A tyrosine on a loop, flanked by an aspartate and a glutamine, is the landmark of the site we are looking at. It belongs to YwqN, an NAD(P)H-dependent, FMN-containing oxidoreductase from Bacteroidota, and our binder is an antibody Fv. Every structure and outcome here comes from computer prediction, with nothing measured at the bench.

The target, possibly a single domain of the protein: MSNSVIIVGSSRKNGNTARIAETIAKQYKMDVIDLSDYQFSYYDYENKNKTDDFLPLMKQIIKKYDTLLFATPIYWYNMSGIMKVFFDRFSDLIRIEKDLGRQLRQKKMAVISNSHDLEKDLDYNFYIPFQKSAAYLGIQYLGNKHINADDPKELNDIELAFL

The starting antibody: VH: EVKLLESGGGLVKPGGSLKLSCTASGIDLYIAAASWVRQIPEKRLEWVASIRITDAKYYPDSVAGRFTISRDNVRNILYLQMSSLRSEDTALYYCARGRKFKYWGQGTLVTVSS VL: DIVMTQAAFSNPVTLGTSASISCRSTKSVDISDPDDDLYWYLQKPGQSPQLLIYQISNRASGVPNRFSSSGSGTDFTLRISRVEAEDVGVYYCAQRLNNSYTFGGGTKLEIK

The two are predicted to dock like this:
Amino acid sequence: MSNSVIIVGSSRKNGNTARIAETIAKQYKMDVIDLSDYQFSYYDYENKNKTDDFLPLMKQIIKKYDTLLFATPIYWYNMSGIMKVFFDRFSDLIRIEKDLGRQLRQKKMAVISNSHDLEKDLDYNFYIPFQKSAAYLGIQYLGNKHINADDPKELNDIELAFL
Amino acid sequence: EVKLLESGGGLVKPGGSLKLSCTASGIDLYIAAASWVRQIPEKRLEWVASIRITDAKYYPDSVAGRFTISRDNVRNILYLQMSSLRSEDTALYYCARGRKFKYWGQGTLVTVSS
Amino acid sequence: DIVMTQAAFSNPVTLGTSASISCRSTKSVDISDPDDDLYWYLQKPGQSPQLLIYQISNRASGVPNRFSSSGSGTDFTLRISRVEAEDVGVYYCAQRLNNSYTFGGGTKLEIK
Repeated sequence: MSNSVIIVGSSRKNGNTARIAETIAKQYKMDVIDLSDYQFSYYDYENKNKTDDFLPLMKQIIKKYDTLLFATPIYWYNMSGIMKVFFDRFSDLIRIEKDLGRQLRQKKMAVISNSHDLEKDLDYNFYIPFQKSAAYLGIQYLGNKHINADDPKELNDIELAFL
Repeated sequence: EVKLLESGGGLVKPGGSLKLSCTASGIDLYIAAASWVRQIPEKRLEWVASIRITDAKYYPDSVAGRFTISRDNVRNILYLQMSSLRSEDTALYYCARGRKFKYWGQGTLVTVSS
Repeated sequence: DIVMTQAAFSNPVTLGTSASISCRSTKSVDISDPDDDLYWYLQKPGQSPQLLIYQISNRASGVPNRFSSSGSGTDFTLRISRVEAEDVGVYYCAQRLNNSYTFGGGTKLEIK
């Protein structure tokens, strides 16, 4: 069975990212992982937090899923704080769990963003950090989709051309 | 569709033991936190156990040392082993998934009575 | 030890009007700390609890926007605009600190 997951990095003030993820999950029959359900902290150069939830979560994600969709609001032209922390912790996969990190090679990823902006008005530089991270880790970047959080039609029926 | 189904409740004498089960379908228990929450009818909810993805386990003082949460990741089942049961443990026991308790089962009734 | 306090009953409300439910904690809630959170749940008659609000003010997926929540420190309020018959039930607040949860005693919402 081909398995895909939506990894939600929602802000504490914006429930629309979680709603968007559930809509996509129902339409495309994907699992949902909400990062706010886990205890993990900033990257630590001394690895004092290596026993938090990050490594067990990544181990299960890598074992179960071939395609990873990252869902995040746009705040100050960037991903949410919790999503940024999650990506920073990928350093653990390079320094501590190297064999686990190598298993990211040949996986696929995409980005789902939301804000009050229309897709046509979006600064597409927003996606460059995701694209560069994918390239560095050997992950195939499938594409991105932006959802206007102010448009109920976009929130309820979402088409993903890259799938 | 996500479903959580508790079982294993029943009548037990004080000092006795029971093992509750919660079977999940449509969602995997092992990738998220899972918990047991109990409720005496028309009274407040009380959290009684959680297990994290790390297998770390947490209990309030009211049940610590008497209850043990565990799971079978292959069968997608959450367990609550209860021992040294007391009358105040009489409640409807819910299984919940996720740290926010986003998914709940329907509960299984445990009655501790002489 | 955390104690969450709620009145057992709200004032009965007329359908279509607003209701407010208060919650007070003995321990200040700081949601900038990932180990500290504040939730609201609804338990409709004969049903399991359902998540309404997390992180003080975020609506869970599928929860109508007539539900809102605010507050800071130790005092929190759930507000329901345009109350509907399906909103009848008991509303619980809860605080999670680290890996422990404490529920309030619940507030029953009644329709006139």

Antibody residues carry H: or L: for the heavy or light chain and are numbered sequentially along each, while target residues have no prefix. The heavy chain covers that tyrosine, Tyr38, and the helical stretch from Asp53 to Lys64. The light chain meets the loop bearing Arg12 and Lys13.

We begin in CDR-H1, with methionine in place of H:Ile31, which lies against Ile33 and Gln60 and hydrogen-bonds to Tyr38 through the backbone. Predicted binding is weaker. The mutant has no reliably modelled position on the target, so there are no contacts to explain why.

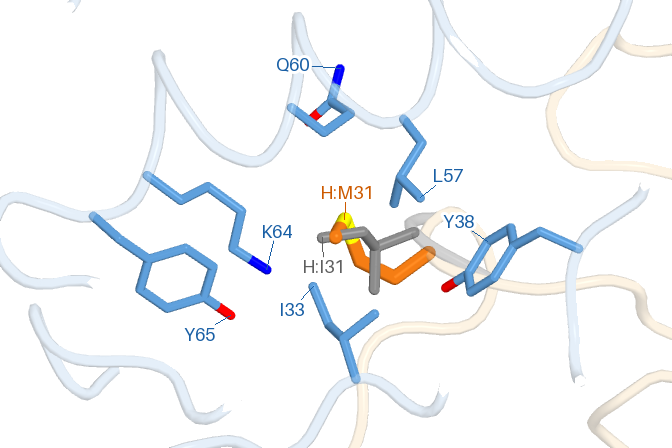
Methionine in place of H:Ile31 near Ile33, Tyr38 and Gln60, with the old side chain gray, the new one orange and target residues blue. In every panel, a dashed line is a polar contact in that particular model; the discussion ignores those that don't recur across predictions.

The next mutant has methionine in place of H:Ala32, which just grazes Tyr38, and histidine in place of L:Ser61, which hydrogen-bonds to Glu22. Predicted binding is much weaker, and the docking is uncertain. Both side chains grow, so crowding is plausible, but we cannot say which is responsible.

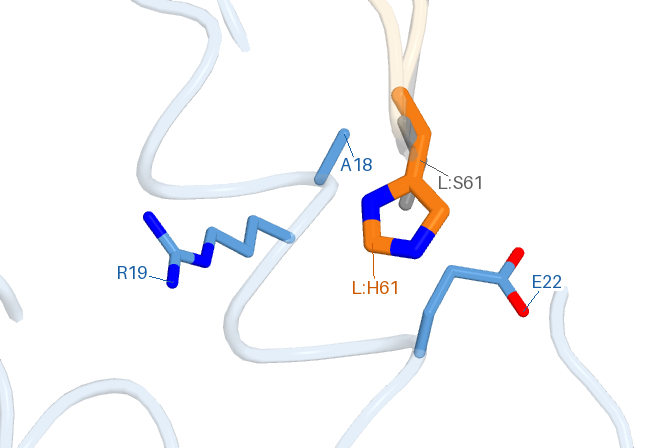
Histidine in place of L:Ser61, with Ala18, Arg19 and Glu22.

In CDR-H2, we try asparagine in place of H:Thr54, which rests on Asp53. This time predicted binding is stronger, and the mutant becomes the running best. The asparagine hydrogen-bonds to the backbone of Thr51 and lies against Asp52; its amide probably reaches a loop that threonine is too short to engage. The light chain's contacts shift too, with L:Asn99 replacing L:Asp35 as a partner of Gln39.

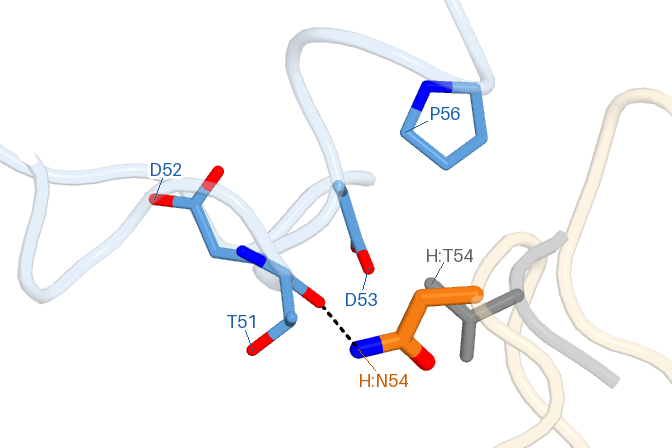
Asparagine in place of H:Thr54, with Thr51, Asp52, Asp53 and Pro56.

On that background comes tyrosine in place of H:Ile31, which now touches Gln60 and retains its backbone bond to Tyr38. The result is much weaker predicted binding. Tyrosine keeps both contacts and even reaches Lys64, so the contacts do not account for the loss. A rigid ring may sit poorly against this helix.

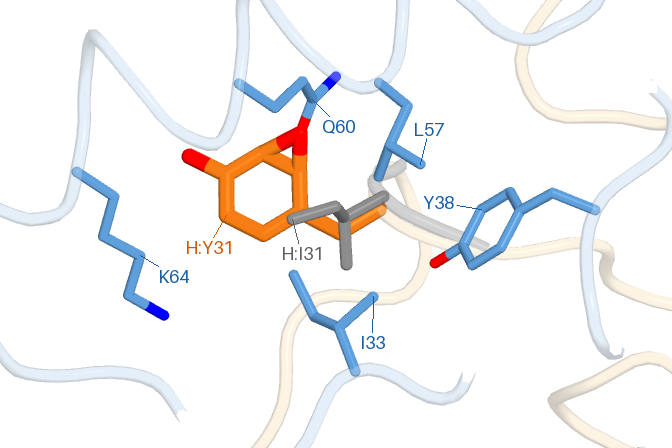
Tyrosine in place of H:Ile31, with Tyr38, Gln60 and Lys64.

Nearby, we have glutamine in place of H:Asp28, the salt-bridge partner of Lys64. Binding is predicted to be far weaker. Glutamine still leans on the lysine, but a neutral amide cannot form an ion pair, which suggests that the charge matters.

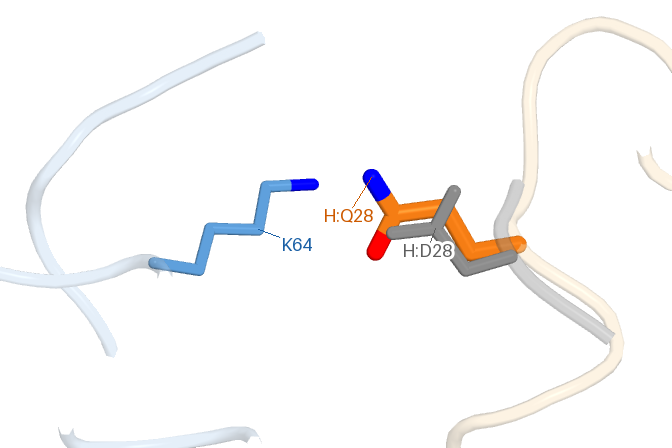
Glutamine in place of H:Asp28, beside Lys64.

Now consider two substitutions together: methionine in place of H:Ile31, at Tyr38 and Gln60, and aspartate in place of L:Ser32, a CDR-L1 residue with no lasting target contact. Predicted binding strengthens, and both enter the running best. Methionine preserves the isoleucine's contacts, while the aspartate forms a salt bridge with Lys13. An acid suits that basic loop, but this mutant cannot divide the credit, and the background has also changed since methionine was tried alone.

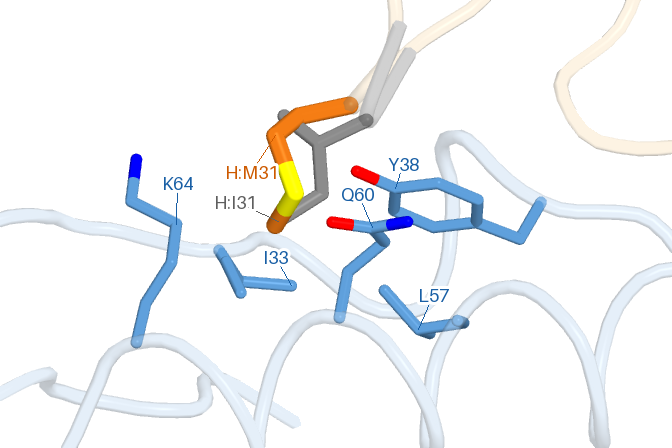
Methionine in place of H:Ile31, with Ile33, Tyr38, Gln60 and Lys64.

What about glutamate in place of H:Asp28, again opposite Lys64? Predicted binding is essentially unchanged, and we keep aspartate. The salt bridge survives. Glutamate and glutamine are nearly the same size, so their different outcomes point to charge as the requirement, with some freedom in length.

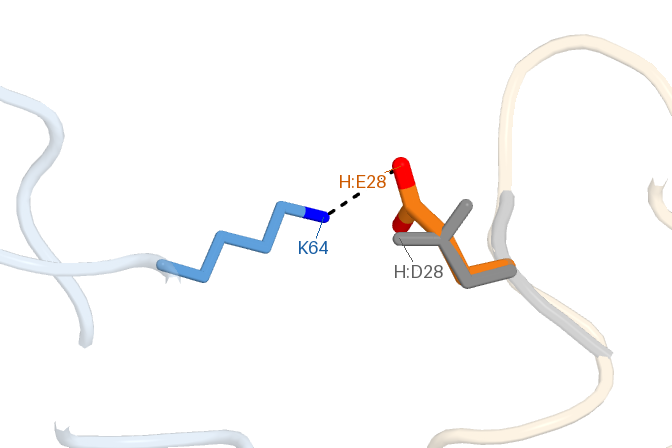
Glutamate in place of H:Asp28, beside Lys64.

We return to CDR-H2 for proline in place of H:Ile53, which nestles among Tyr38, Asp53, Pro56 and Leu57. The mutant is predicted to bind much more weakly, and no dependable arrangement of the complex emerges. Proline may both underfill this largely nonpolar patch and distort the loop.

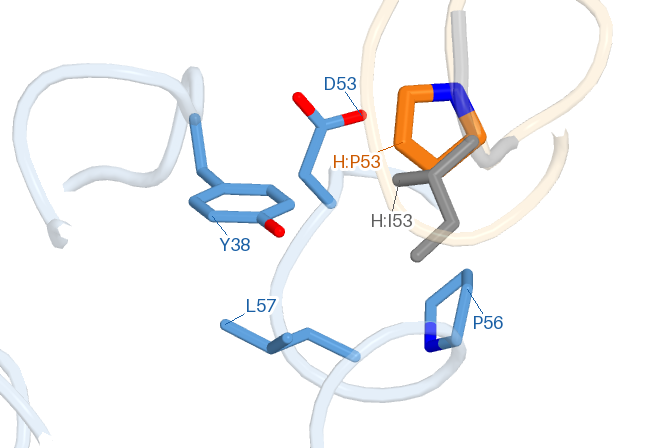
Proline in place of H:Ile53, with Tyr38, Asp53, Pro56 and Leu57.

Facing the same patch, we try tryptophan in place of H:Ile53. Predicted binding is again far weaker, with the antibody's placement unresolved. Being hydrophobic is apparently not enough, and the indole is probably too large for the space.

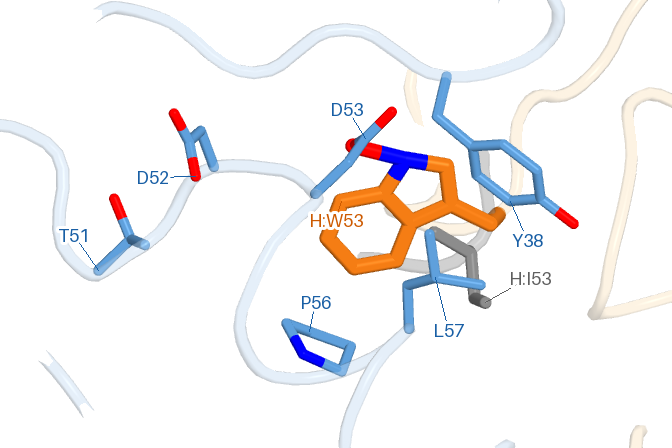
Tryptophan in place of H:Ile53, with Tyr38, Asp53, Pro56 and Leu57.

One residue along is histidine in place of H:Asn54, which hydrogen-bonds to the backbone of Thr51. This gives much weaker predicted binding and no trustworthy model of the contacts. Histidine can make hydrogen bonds too, but its ring may not fit where the smaller threonine and asparagine do.

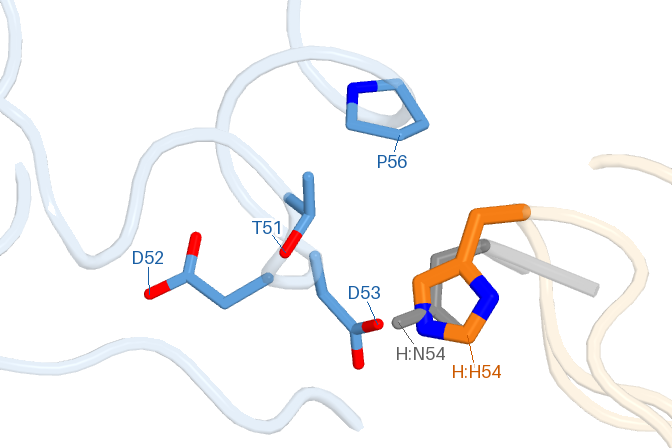
Histidine in place of H:Asn54, with Thr51, Asp52 and Asp53.

Moving to CDR-H3, we put threonine in place of H:Gly98, which has no consistent contact with the target. Predicted binding is stronger, making this the running best. Threonine itself only brushes Asp37, but H:Ala32 now settles against Tyr38, and H:Arg99 goes from leaning on Gln39 to hydrogen-bonding with it. The benefit is probably indirect: replacing a flexible glycine may steady the loop and position its neighbours.

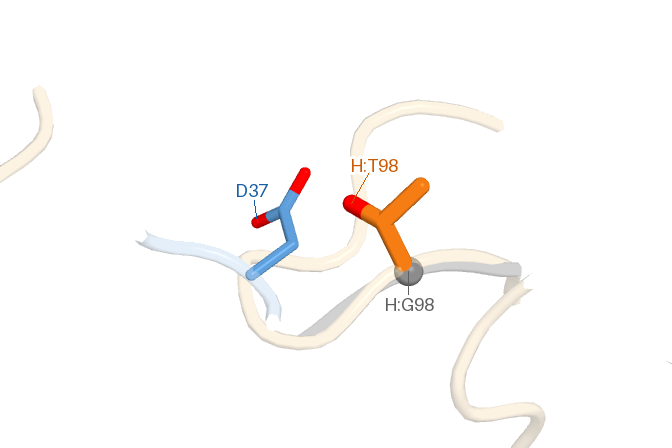
Threonine in place of H:Gly98, beside Asp37.

Over in CDR-L1 is tryptophan in place of L:Ile31, which touches Lys13 and makes a backbone hydrogen bond with Arg12. Predicted binding holds about level, so isoleucine stays. Tryptophan keeps both contacts, suggesting room for bulk here. L:Asp32 loses its salt bridge to Lys13, while L:Arg96 is no longer close to the like-charged Arg12, and those effects may offset each other.

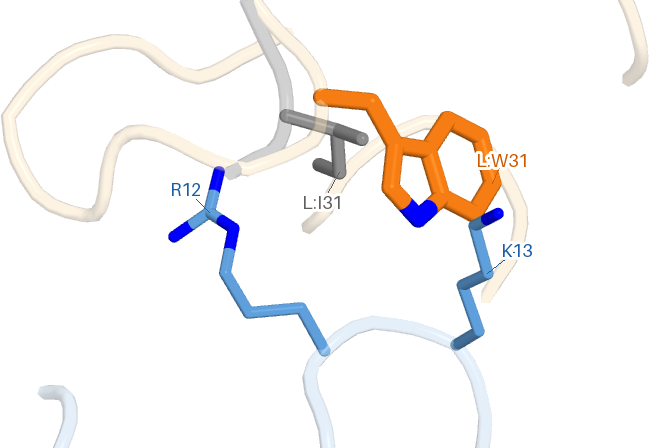
Tryptophan in place of L:Ile31, with Arg12 and Lys13.

The next mutant combines glycine in place of H:Arg99 with arginine in place of L:Ser61. The old arginine lies on Asp37 and hydrogen-bonds to Gln39 and the Tyr38 backbone; the serine rests against Glu22. Together, the substitutions weaken predicted binding. L:Arg61 gains a salt bridge with Glu22, but glycine holds on to nothing, and H:Lys100 loses its salt bridge to Asp34. The losses around CDR-H3 likely outweigh the new ion pair, though neither substitution is tested alone.

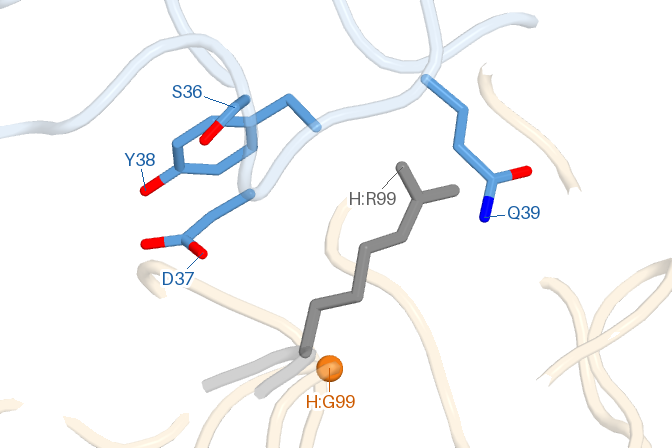
Glycine in place of H:Arg99, with Asp37, Tyr38 and Gln39.

Back in CDR-H1, we try isoleucine in place of H:Met31, which by now lies along Gln60 and Lys64 as well as bonding to Tyr38. This reversal leaves predicted binding weaker. Isoleucine keeps the backbone bond and touches Ile33, but gives up both helix contacts. So methionine does help in this background, perhaps because it reaches the helix with a flexibility that tyrosine lacks. Its weaker prediction in the starting antibody suggests that the advantage depends on the surrounding residues.

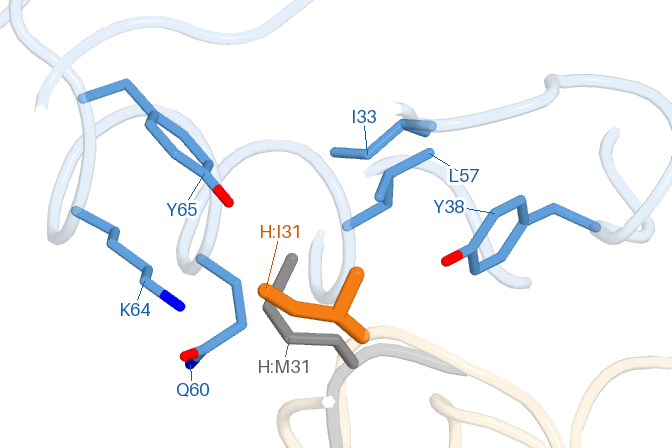
Isoleucine in place of H:Met31, with Ile33, Tyr38, Gln60 and Lys64.

Another pair is arginine in place of H:Asn54, which contacts Asp52 and the Thr51 backbone, and threonine in place of L:Tyr54, a framework residue in slight contact with Ala18 and Asp34. Predicted binding is far weaker, and the docking cannot be trusted. Arginine may be too long despite the acids nearby, or the tyrosine may support the neighbouring loops; the two effects cannot be separated.

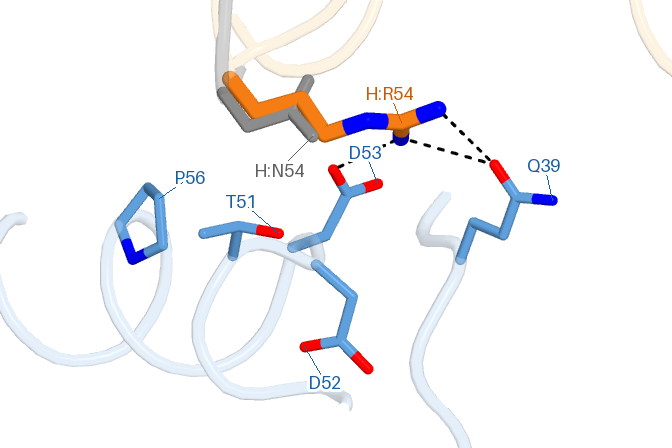
Arginine in place of H:Asn54, with Thr51, Asp52 and Asp53.

Then there is asparagine in place of H:Arg52, which lies against Gln39 and forms a salt bridge with Asp53. We get much weaker predicted binding. Asparagine hydrogen-bonds to Gln39, but the salt bridge is gone, along with the H:Arg99 bond to Gln39 and the H:Met31 contact with Lys64. A short, neutral side chain apparently cannot replace the arginine's reach and charge.

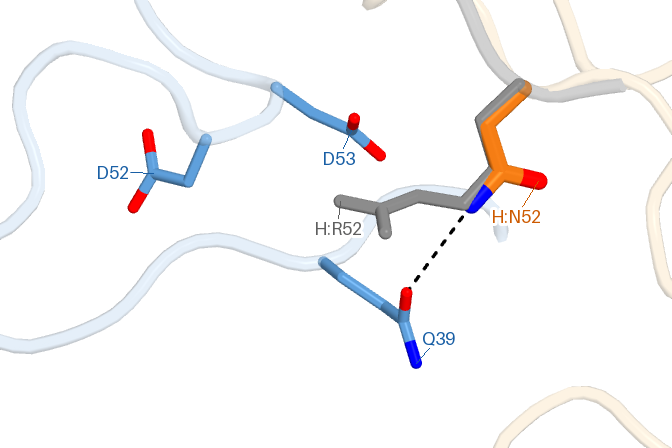
Asparagine in place of H:Arg52, with Gln39, Asp52 and Asp53.

Next door, we try tyrosine in place of H:Ile53, still seated among Tyr38, Asp53, Pro56 and Leu57. The prediction is for far weaker binding, with no convincing placement on the target. Taken with proline and tryptophan, this suggests a patch that is particular about shape and suits a branched aliphatic side chain.

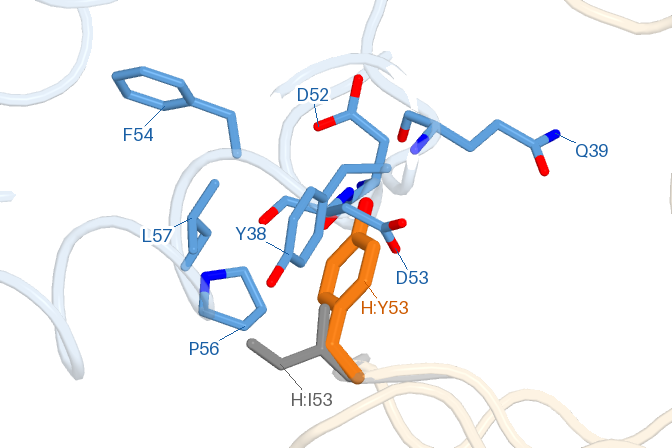
Tyrosine in place of H:Ile53, laid onto the earlier design's pose, with Tyr38, Asp53, Pro56 and Leu57.

The best design overall therefore carries methionine in place of H:Ile31, asparagine in place of H:Thr54, threonine in place of H:Gly98 and aspartate in place of L:Ser32. Its predicted binding is much stronger than the starting antibody's, and its interface is modelled with confidence.

Here is its sequence: VH: EVKLLESGGGLVKPGGSLKLSCTASGIDLYMAAASWVRQIPEKRLEWVASIRINDAKYYPDSVAGRFTISRDNVRNILYLQMSSLRSEDTALYYCARTRKFKYWGQGTLVTVSS VL: DIVMTQAAFSNPVTLGTSASISCRSTKSVDIDDPDDDLYWYLQKPGQSPQLLIYQISNRASGVPNRFSSSGSGTDFTLRISRVEAEDVGVYYCAQRLNNSYTFGGGTKLEIK

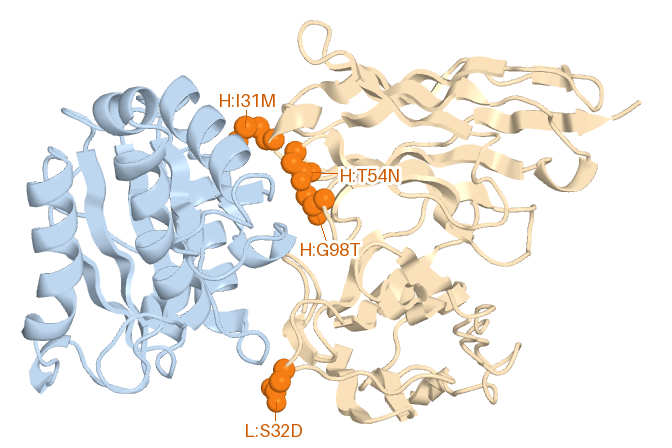
The whole final complex, with the target pale blue, the binder pale orange and the side chains that differ from the start as orange spheres.

So what does this target want? The predictions favor an interface centred on Tyr38, with isoleucine at H:53 fitting between it, Pro56 and Leu57. They favor complementary charges around that centre: either acid at H:28 for Lys64, and arginine at H:52 for Asp53. In CDR-H3, threonine at H:98 appears to support H:Arg99 as it engages Asp37 through Gln39, while H:Lys100 and H:Lys102 pair with Asp34, Asp37 and Glu22, although those lysines are never varied.

The predictions also favor a small amide at H:54 for the Thr51 backbone and, with the other substitutions present, a flexible methionine at H:31 along Gln60 and Lys64. An acid at L:32 complements Lys13, but its own contribution is unproven, and L:31 tolerates a large side chain without benefit. What they argue against is proline or aromatic bulk at H:53, histidine at H:54, tyrosine at H:31, and neutral amides at H:28 or H:52, where a new contact does not make up for a lost salt bridge.